Side-chain chemistry of a minibinder against a DinB-like protein

A largely helical surface that mixes aliphatic and aromatic side chains with polar and charged ones poses a double chemical problem: a binder must fit the nonpolar groups closely while compensating any polar group that it deprives of water. The site considered here belongs to a DinB-like domain-containing protein from Chloroflexota, and its partner is a 77-residue minibinder. All structures and outcomes are computed predictions, which real binding may not bear out.

Target sequence: MGDTWMPIPAAYDALHSFKDIHKVILAFAEELTDEQLNWKPEGYSTSIGFHLWHLARESDYLRSAILKHYPGLGLDIKGDLEIWISEGLAQKWKFPVEAHETVGTGLSDETAASLPIPKKDELLAYLQRSYEALEDFIEEIDSVFPNYESMEQKLKKNIEMIRYNLLVFLTHDCRHLGMMECLKGLQTGFGSATEKRNGK

Starting binder sequence: MKSFFERLKPYVDEEDKSNAEFTSIFLDPFGRDSLRMLEFIEENGIEAAIEKAESASSIETKAIWELIIILIKKKKK

Computed backbone of the complex, before any changes:
């Protein structure tokens, strides 16, 4: 009828785009050594490992945050905890208390630089699980909106808000990938995203 | 210092508070930029902000403008 809400291209596009960027980030990280992951420029800058942890935490948190703030989506998902919480990763990895409930934003440079980022295998296992959980969740959101045209305006507005936040989050992933590629380039003399895994 | 959600809240309808709180989680990493955008709207009005969103040079900046505008346009002119 007089509905200003377009069909949901953003939900479809977001899943495809997240799968693509997640593959690129995982492939980028798989080729690095623990030494490369932990390396920092002189000073208090963050490492590639910090960026990977931050991305994993955000993906892990995003699913929980959507469920918490949008109960009207008709998603009946029970007992949904962040992997970070359900597996006690903050405690297992001995993170300082001020980093237990944050995704890393707002930490002081000193705290961020000193986080006990785990070894590559543990870090990437968490990252991969967080990415898979987010992808599955977005796919599930897609599956519960078969009658978009008949949805109430409040529900449509909530979907639009989720759409814009997913777009911001997607660009955030791309920004951190660029930062990580720069950090790799400072070590190897190469960091361009356009030269896929040439090993330089 | 006030969180971005607390600064935004006076302009947000009750039915939209959950949207505003959720969005503020993702705008906090852009905190100073998000705050400056809200201050710009307070000084210049919604129509000026719409123009900023339309002329934004990055998709990220455009999305942040649009998110703030969507949340507050019912109460702010």
């Amino acid at each position: 009828m007089g509905d200003t809400w377009m069909p949901i291209p953003a939900a479809y596009d977001a899943l495809h785009s997240f799968k693509d960027i997640h593959k690129v980030i995982l492939a980028f990280a798989e080729e690095l050594t623990d030494e490369q992951l932990n390396w920092k420029p002189e000073g208090y800058s963050t490492s590639i490992g910090f960026h990977l942890w931050h991305l994993a935490r955000e993906s892990d948190y995003l699913r929980s945050a959507i469920l918490k703030h949008y109960p009207g989506l008709g998603l009946d998902i029970k007992g949904d905890l962040e992997i970070w919480i359900s597996e006690g990763l903050a405690q297992k990895w001995k993170f300082p208390v001020e980093a237990h409930e944050t995704v890393g934003t707002g930490l002081s440079d000193e705290t961020a630089a000193s986080l006990p980022i785990p070894k590559k295998d543990e870090l990437l296992a968490y990252l991969q699980r967080s990415y898979e959980a987010l992808e599955d969740f977005i796919e599930e959101i897609d599956s519960v909106f078969p009658n978009y045209e008949s949805m109430e305006q409040k529900l449509k507005k909530n979907i639009e808000m989720i759409r814009y936040n997913l777009l911001v989050f997607l660009t955030h992933d791309c920004r951190h990938l660029g930062m990580m590629e720069c950090l790799k380039g400072l070590q190897t003399g190469f960091g361009s995203a356009t030269e896929k895994r040439n090993g330089k | 210092m006030k969180s971005f959600f607390e600064r935004l809240k006076p302009y947000v309808d009750e039915e939209d508070k959950s949207n505003a709180e959720f969005t503020s989680i993702f705008l906090d990493p852009f905190g100073r930029d998000s705050l400056r955008m809200l201050e710009f709207i307070e000084e210049n009005g919604i129509e000026a902000a719409i123009e900023k969103a339309e002329s934004a040079s990055s998709i990220e900046t455009k999305a942040i403008w649009e998110l703030i505008i969507i949340l507050i346009k019912k109460k702010k002119k």

Each variant is made from the incumbent, the best design so far, and every change is in the binder.

The first variant changes Asn19 to Lys in helix 2. The starting design cannot be placed reliably on the target, so Asn19 has no assignable contacts. In the predictions, the change appears to boost binding, and this variant becomes the incumbent. Lys19 lies against target Tyr70 and Met161, which suggests that its long methylene chain offers nonpolar surface that asparagine lacks.

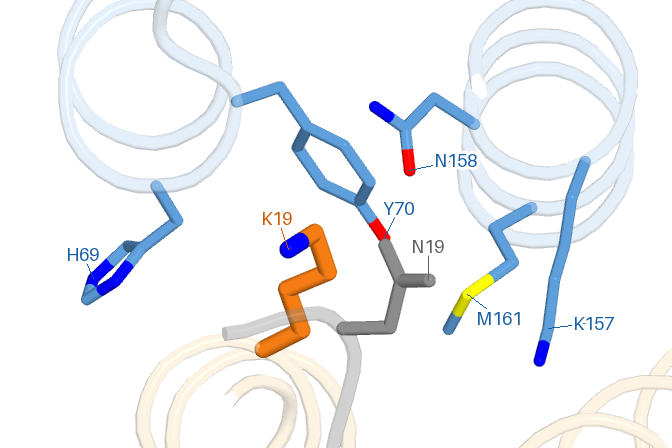
Asn19 to Lys, with the old side chain in gray, the new one in orange, and target residues, including His69, Tyr70 and Met161, in blue. Only one of the repeated predictions is pictured each time, with dashes for its possible hydrogen bonds; the text goes by what most predictions agree on, which may be fewer bonds.

The next variant combines Phe22 to Met, Phe26 to Glu and Glu60 to Ser. In helix 2, Phe22 touches target Tyr61, Leu62, Ala65, Ile66, His69 and Tyr70, and Phe26 touches target Tyr61, Leu62 and Phe169. Glu60, in helix 5, hydrogen-bonds to target Thr171 and forms a salt bridge with target Arg175. The combination is predicted to reduce affinity sharply and is discarded. No dependable binding mode remains. A carboxylate among nonpolar residues is a plausible cause, although the effects cannot be separated.

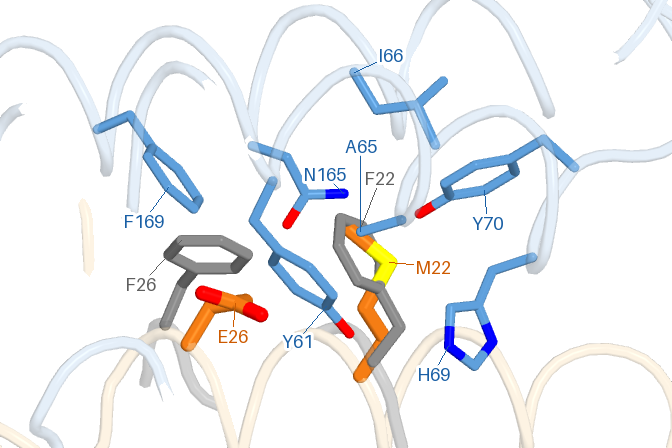
Phe22 to Met and Phe26 to Glu, with target Tyr61, Ala65, Ile66, Tyr70 and Phe169.

Leu67 to Asn alters a helix 5 residue that rests on target Met161, Tyr164 and Asn165. If the binder acquires this change, the complex is expected to be far less stable, so leucine stays. The variant finds no convincing placement. Because the two side chains are similar in size, the likely cost is a polar amide where the target favors hydrocarbon.

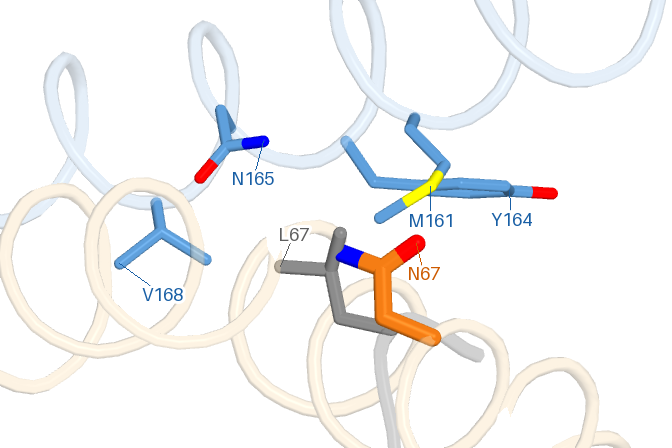
Leu67 to Asn, overlaid on the earlier pose, with target Met161, Tyr164, Asn165 and Val168.

Another variant makes Ser18 to Glu, Pro29 to His and Leu71 to Phe. Ser18 has a backbone hydrogen bond with target His69, the loop residue Pro29 grazes target His172, and Leu71 meets target Met161. Together they destabilize the modelled complex and are not kept. His29 hydrogen-bonds to target Glu58, His172 and, through the backbone, Arg175, while Phe71 keeps the methionine contact. However, Glu18 only brushes target His69, and binder Glu60 loses its hydrogen bond and salt bridge. The new polar contacts apparently fail to repay those displaced.

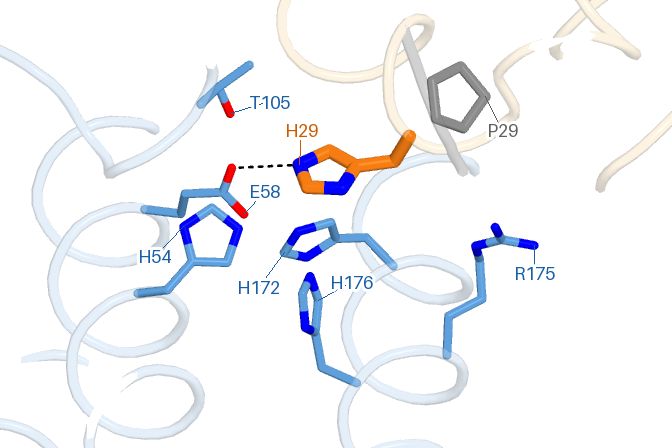
Pro29 to His, with target Glu58, His172 and Arg175.

Ser18 to Tyr alone replaces the helix 2 serine that shares a backbone hydrogen bond with target His69. This binder is predicted to fall far short of the incumbent and is set aside. Its position on the target becomes uncertain, perhaps because a bulky ring cannot fit where serine sat.

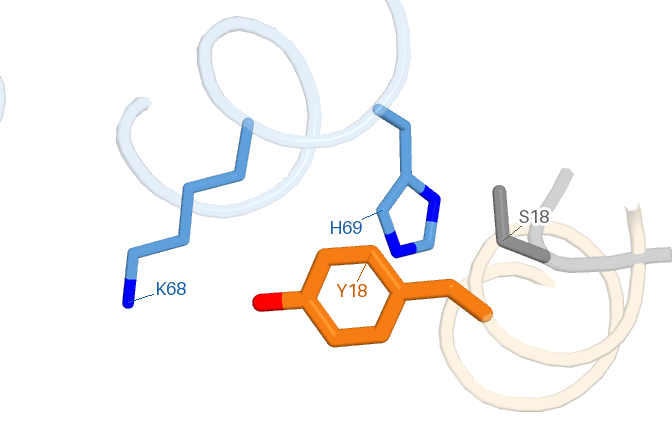
Ser18 to Tyr, with target Lys68 and His69.

Glu60 to Leu removes the carboxylate that engages target Thr171 and Arg175. By computation, the change appears to compromise binding, and glutamate is retained. Leu60 contacts target Val168 and Thr171, and binder Phe30 reaches target Arg175, while binder Lys19 leaves target Met161. In this arrangement, nonpolar contact seems an inadequate substitute for the charge pair and hydrogen bond.

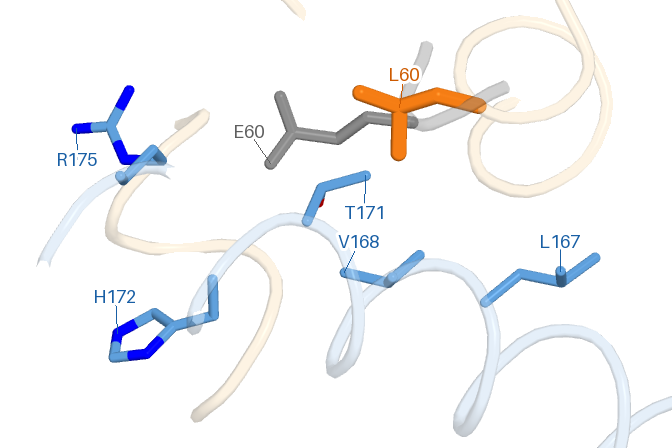
Glu60 to Leu, with target Val168, Thr171 and Arg175.

Thr23 to Asp, Ile59 to Val and Leu67 to Lys come together. Thr23 hydrogen-bonds to target Asn165, Ile59 touches target Thr171, and Leu67 covers target Met161, Tyr164 and Asn165. The prediction classes this variant as strongly affinity-reducing, and the incumbent stands. No well-defined complex emerges. A charge at position 67 may be poorly tolerated, as asparagine was, but the other changes could contribute.

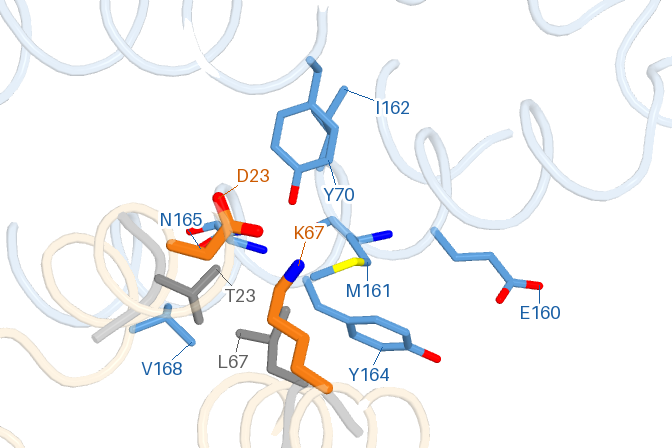
Leu67 to Lys and Thr23 to Asp, overlaid on the earlier pose, with target Met161, Tyr164 and Asn165.

The following variant joins Phe22 to Gln and Phe26 to Tyr with Leu67 to Lys. Both phenylalanines lie against target Tyr61 and Leu62, and the leucine against target Met161 and Tyr164. With these changes the complex is expected to be much less stable, and none is adopted. The binder has no reliable orientation, plausibly because each change brings a polar group into a largely nonpolar contact.

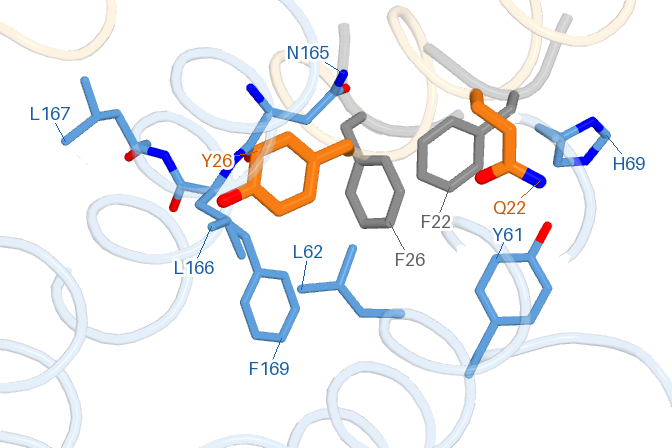
Phe22 to Gln and Phe26 to Tyr, overlaid on the earlier pose, with target Tyr61, Leu62, His69 and Phe169.

Phe26 to Ile exchanges the ring that touches target Tyr61, Leu62 and Phe169 for a smaller, branched side chain. The change greatly stabilizes the predicted complex and is carried forward. Ile26 sits against target Asn165 and Val168, and binder Ser18 gains a hydrogen bond to target His69, although binder Glu60 gives up its hydrogen bond and salt bridge. A compact hydrophobic residue probably lets helix 2 seat well enough to outweigh that loss.

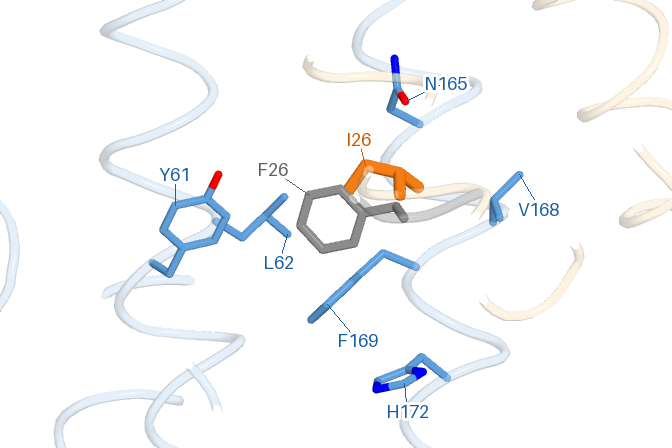
Phe26 to Ile, with target Tyr61, Leu62, Asn165, Val168 and Phe169.

Glu54 to Lys reverses a charge in helix 4, at a position without persistent target contact. This binder roughly matches the incumbent in predicted binding and does not replace it. Lys54 likewise finds no lasting partner, consistent with a position outside the interface.

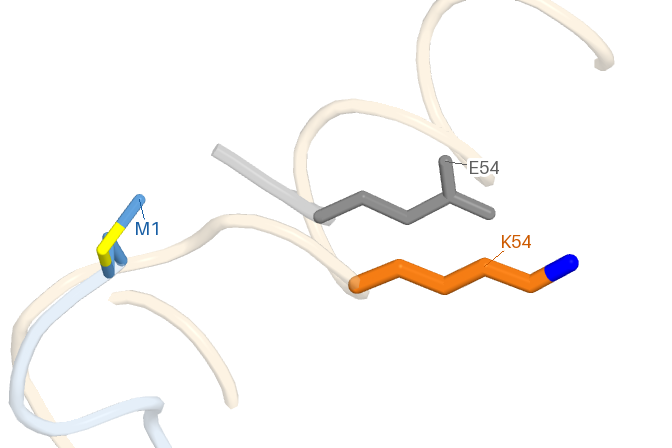
Glu54 to Lys, with target Met1.

The next variant combines Asp33 to Glu, Glu66 to Asn and Ile70 to Ser. Asp33, in helix 3, has no regular target contact; in helix 5, Glu66 touches target Tyr164, and Ile70 touches target Lys157, Met161 and Tyr164. As modelled, the changes appear to strengthen binding, and all three enter the incumbent. Glu33 stays free of the target, Asn66 keeps the tyrosine contact, and Ser70 keeps only the methionine.

The binder also shifts: its Lys19 reaches target His69, its Phe22 meets target Tyr61, and its Ile25 gains a backbone hydrogen bond with target His172. Salt bridges from binder Glu15 and Asp16 to target Lys154 and Lys157 are lost, as is the backbone bond of binder Ser18. Smaller side chains on helix 5 may permit this reseating, but no single change can be credited.

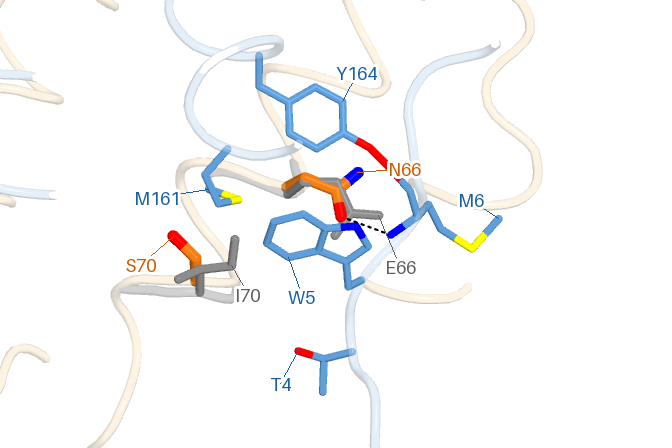
Ile70 to Ser and Glu66 to Asn, with the old binder overlaid on the new pose beside target Met161 and Tyr164.

Glu60 to Leu is now tried in a design where the glutamate rests against target Leu167. The change is classed as about neutral for predicted affinity and is not kept. Leu60 touches target Val168 instead. The contrast with its earlier cost suggests that glutamate mattered while it had polar partners, which it has since lost.

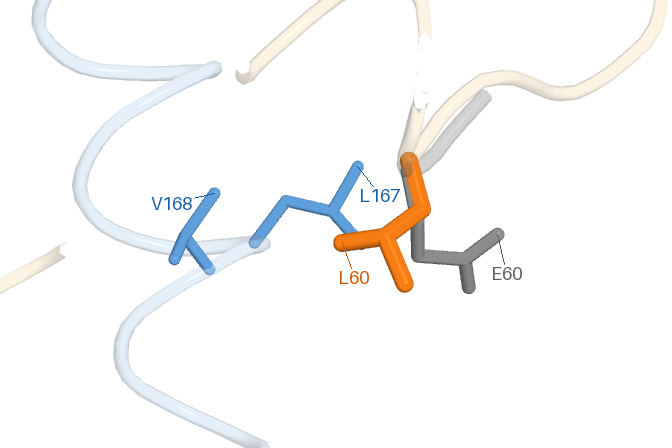
Glu60 to Leu, with target Leu167 and Val168.

Glu54 to Lys also recurs, with the glutamate still lacking a steady target partner. If this incumbent acquires the change, the complex is expected to be far less stable, so Glu54 remains. Lys54 makes no lasting contact either. Binder Ile25 and Ile26 lose their backbone hydrogen bonds with target His172, while binder Leu27 and Leu67 gain contact with target Val168 and Asn165, respectively. The local contacts do not explain why a formerly neutral change has this effect.

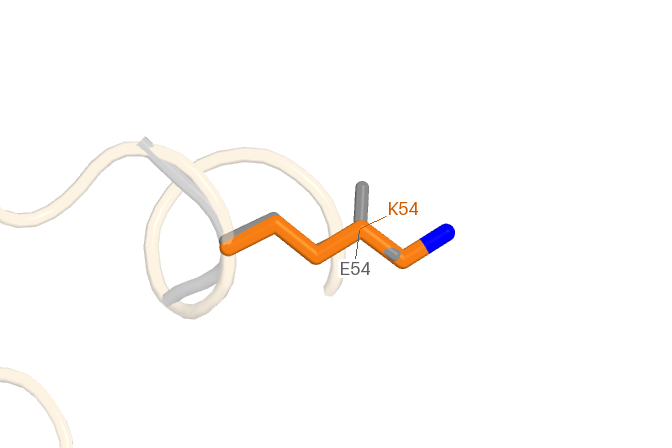
Glu54 to Lys, with the old binder overlaid on the new pose and no target residue near enough to draw.

Glu54 to Asp, Asn66 to Gln and Leu67 to Lys are made together. Glu54 has no consistent partner, Asn66 touches target Tyr164, and Leu67 now covers target Met161, Tyr164 and Val168. The combination severely destabilizes the computed complex and is dropped. The binder can no longer be placed with confidence. Lysine on that nonpolar patch is again suspect, although position 54 has also proved sensitive.

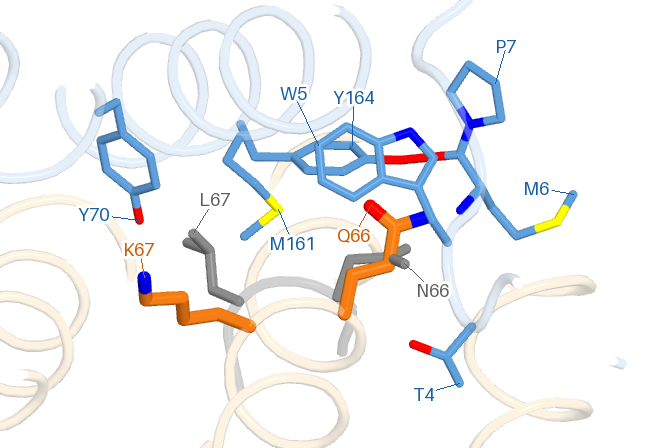
Leu67 to Lys and Asn66 to Gln, overlaid on the earlier pose, with target Met161 and Tyr164.

Another variant makes Lys19 to Thr, Glu60 to Arg and Lys62 to Ser. Lys19 lies along target His69 and Tyr70, Glu60 meets target Leu167, and Lys62 skims target Tyr164. This binder is predicted to underperform the incumbent by a wide margin and is rejected. Thr19 hardly reaches the same rings, Arg60 only grazes target Val168 and Thr171, and Ser62 has no steady contact. Binder Ile26 also loses its backbone bond with target His172. Reduced packing at position 19 is one plausible contributor.

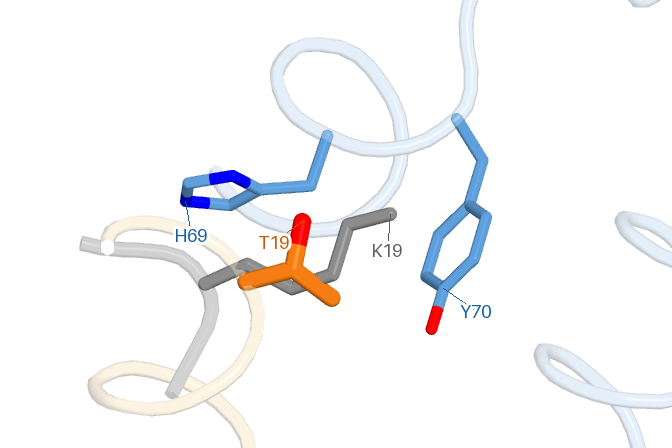
Lys19 to Thr, with target His69 and Tyr70.

Lys62 to Phe puts a ring at the helix 5 position that lightly touches target Tyr164. In the predictions, it appears to weaken binding, and lysine stays. Phe62 reaches target Met6, Ile8 and Pro9, and binder Ser18 and Thr23 gain hydrogen bonds. However, binder Phe22 trades target Tyr61 for Tyr70, binder Ile25 loses its backbone bond with target His172, and binder Ile26 leaves target Phe169. The new peripheral contact may draw helix 2 out of a better fit.

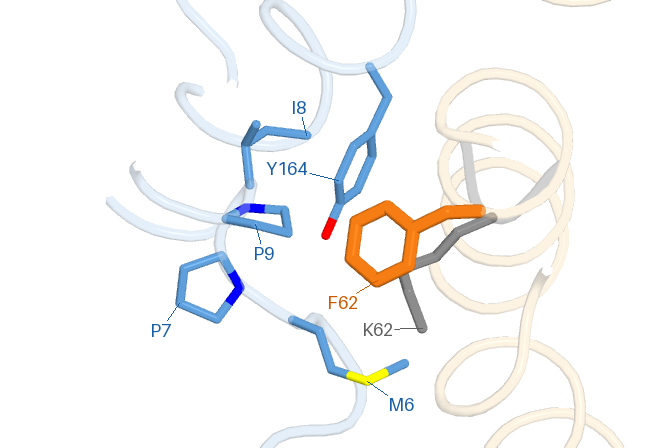
Lys62 to Phe, with target Met6, Ile8, Pro9 and Tyr164.

The best design overall carries Asn19 to Lys, Phe26 to Ile, Asp33 to Glu, Glu66 to Asn and Ile70 to Ser. It is predicted to bind far better than the start, with a confidently modelled interface.

Final binder sequence: MKSFFERLKPYVDEEDKSKAEFTSIILDPFGRESLRMLEFIEENGIEAAIEKAESASSIETKAIWNLIISLIKKKKK

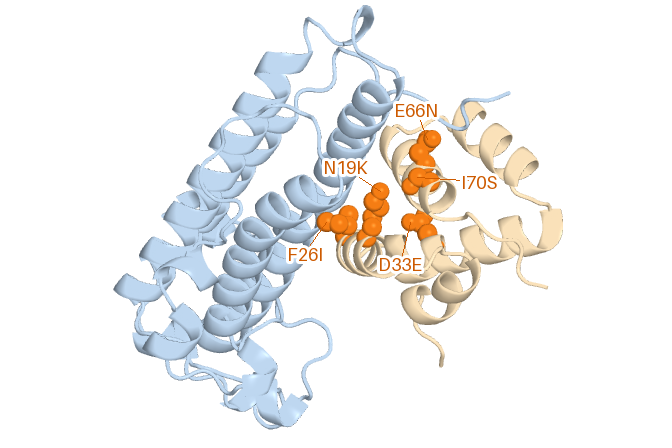
The final complex, with the target in pale blue, the binder in pale orange, and side chains that differ from the start as orange spheres.

The predictions favor a mainly nonpolar interface carried by binder helices 2 and 5. On helix 2, this means a long side chain such as Lys19 along target His69 and Tyr70, the ring of Phe22 against target Tyr61, Leu62, Ala65 and Ile66, and a compact hydrophobic Ile26 against target Val168 and Phe169. On helix 5, it means Leu67 on target Met161, Tyr164 and Val168, flanked by the smaller binder residues Ala63, Asn66 and Ser70. Single changes support the choices at 19, 26 and 67, whereas the others are less firmly established. The favored arrangement also has backbone hydrogen bonds from binder Ile25 and Ile26 to target His172, a salt bridge from binder Asp28 to target Arg175, and nearby packing by binder Pro29 and Phe30.

The predictions disfavor a polar residue at binder position 67, a bulky ring at 18 or 62, and combinations that add polarity at 22 or 26. Additional contacts do not seem to help when they displace established ones, and changes at 54 and 60 need to be judged afresh whenever the binder's seating shifts.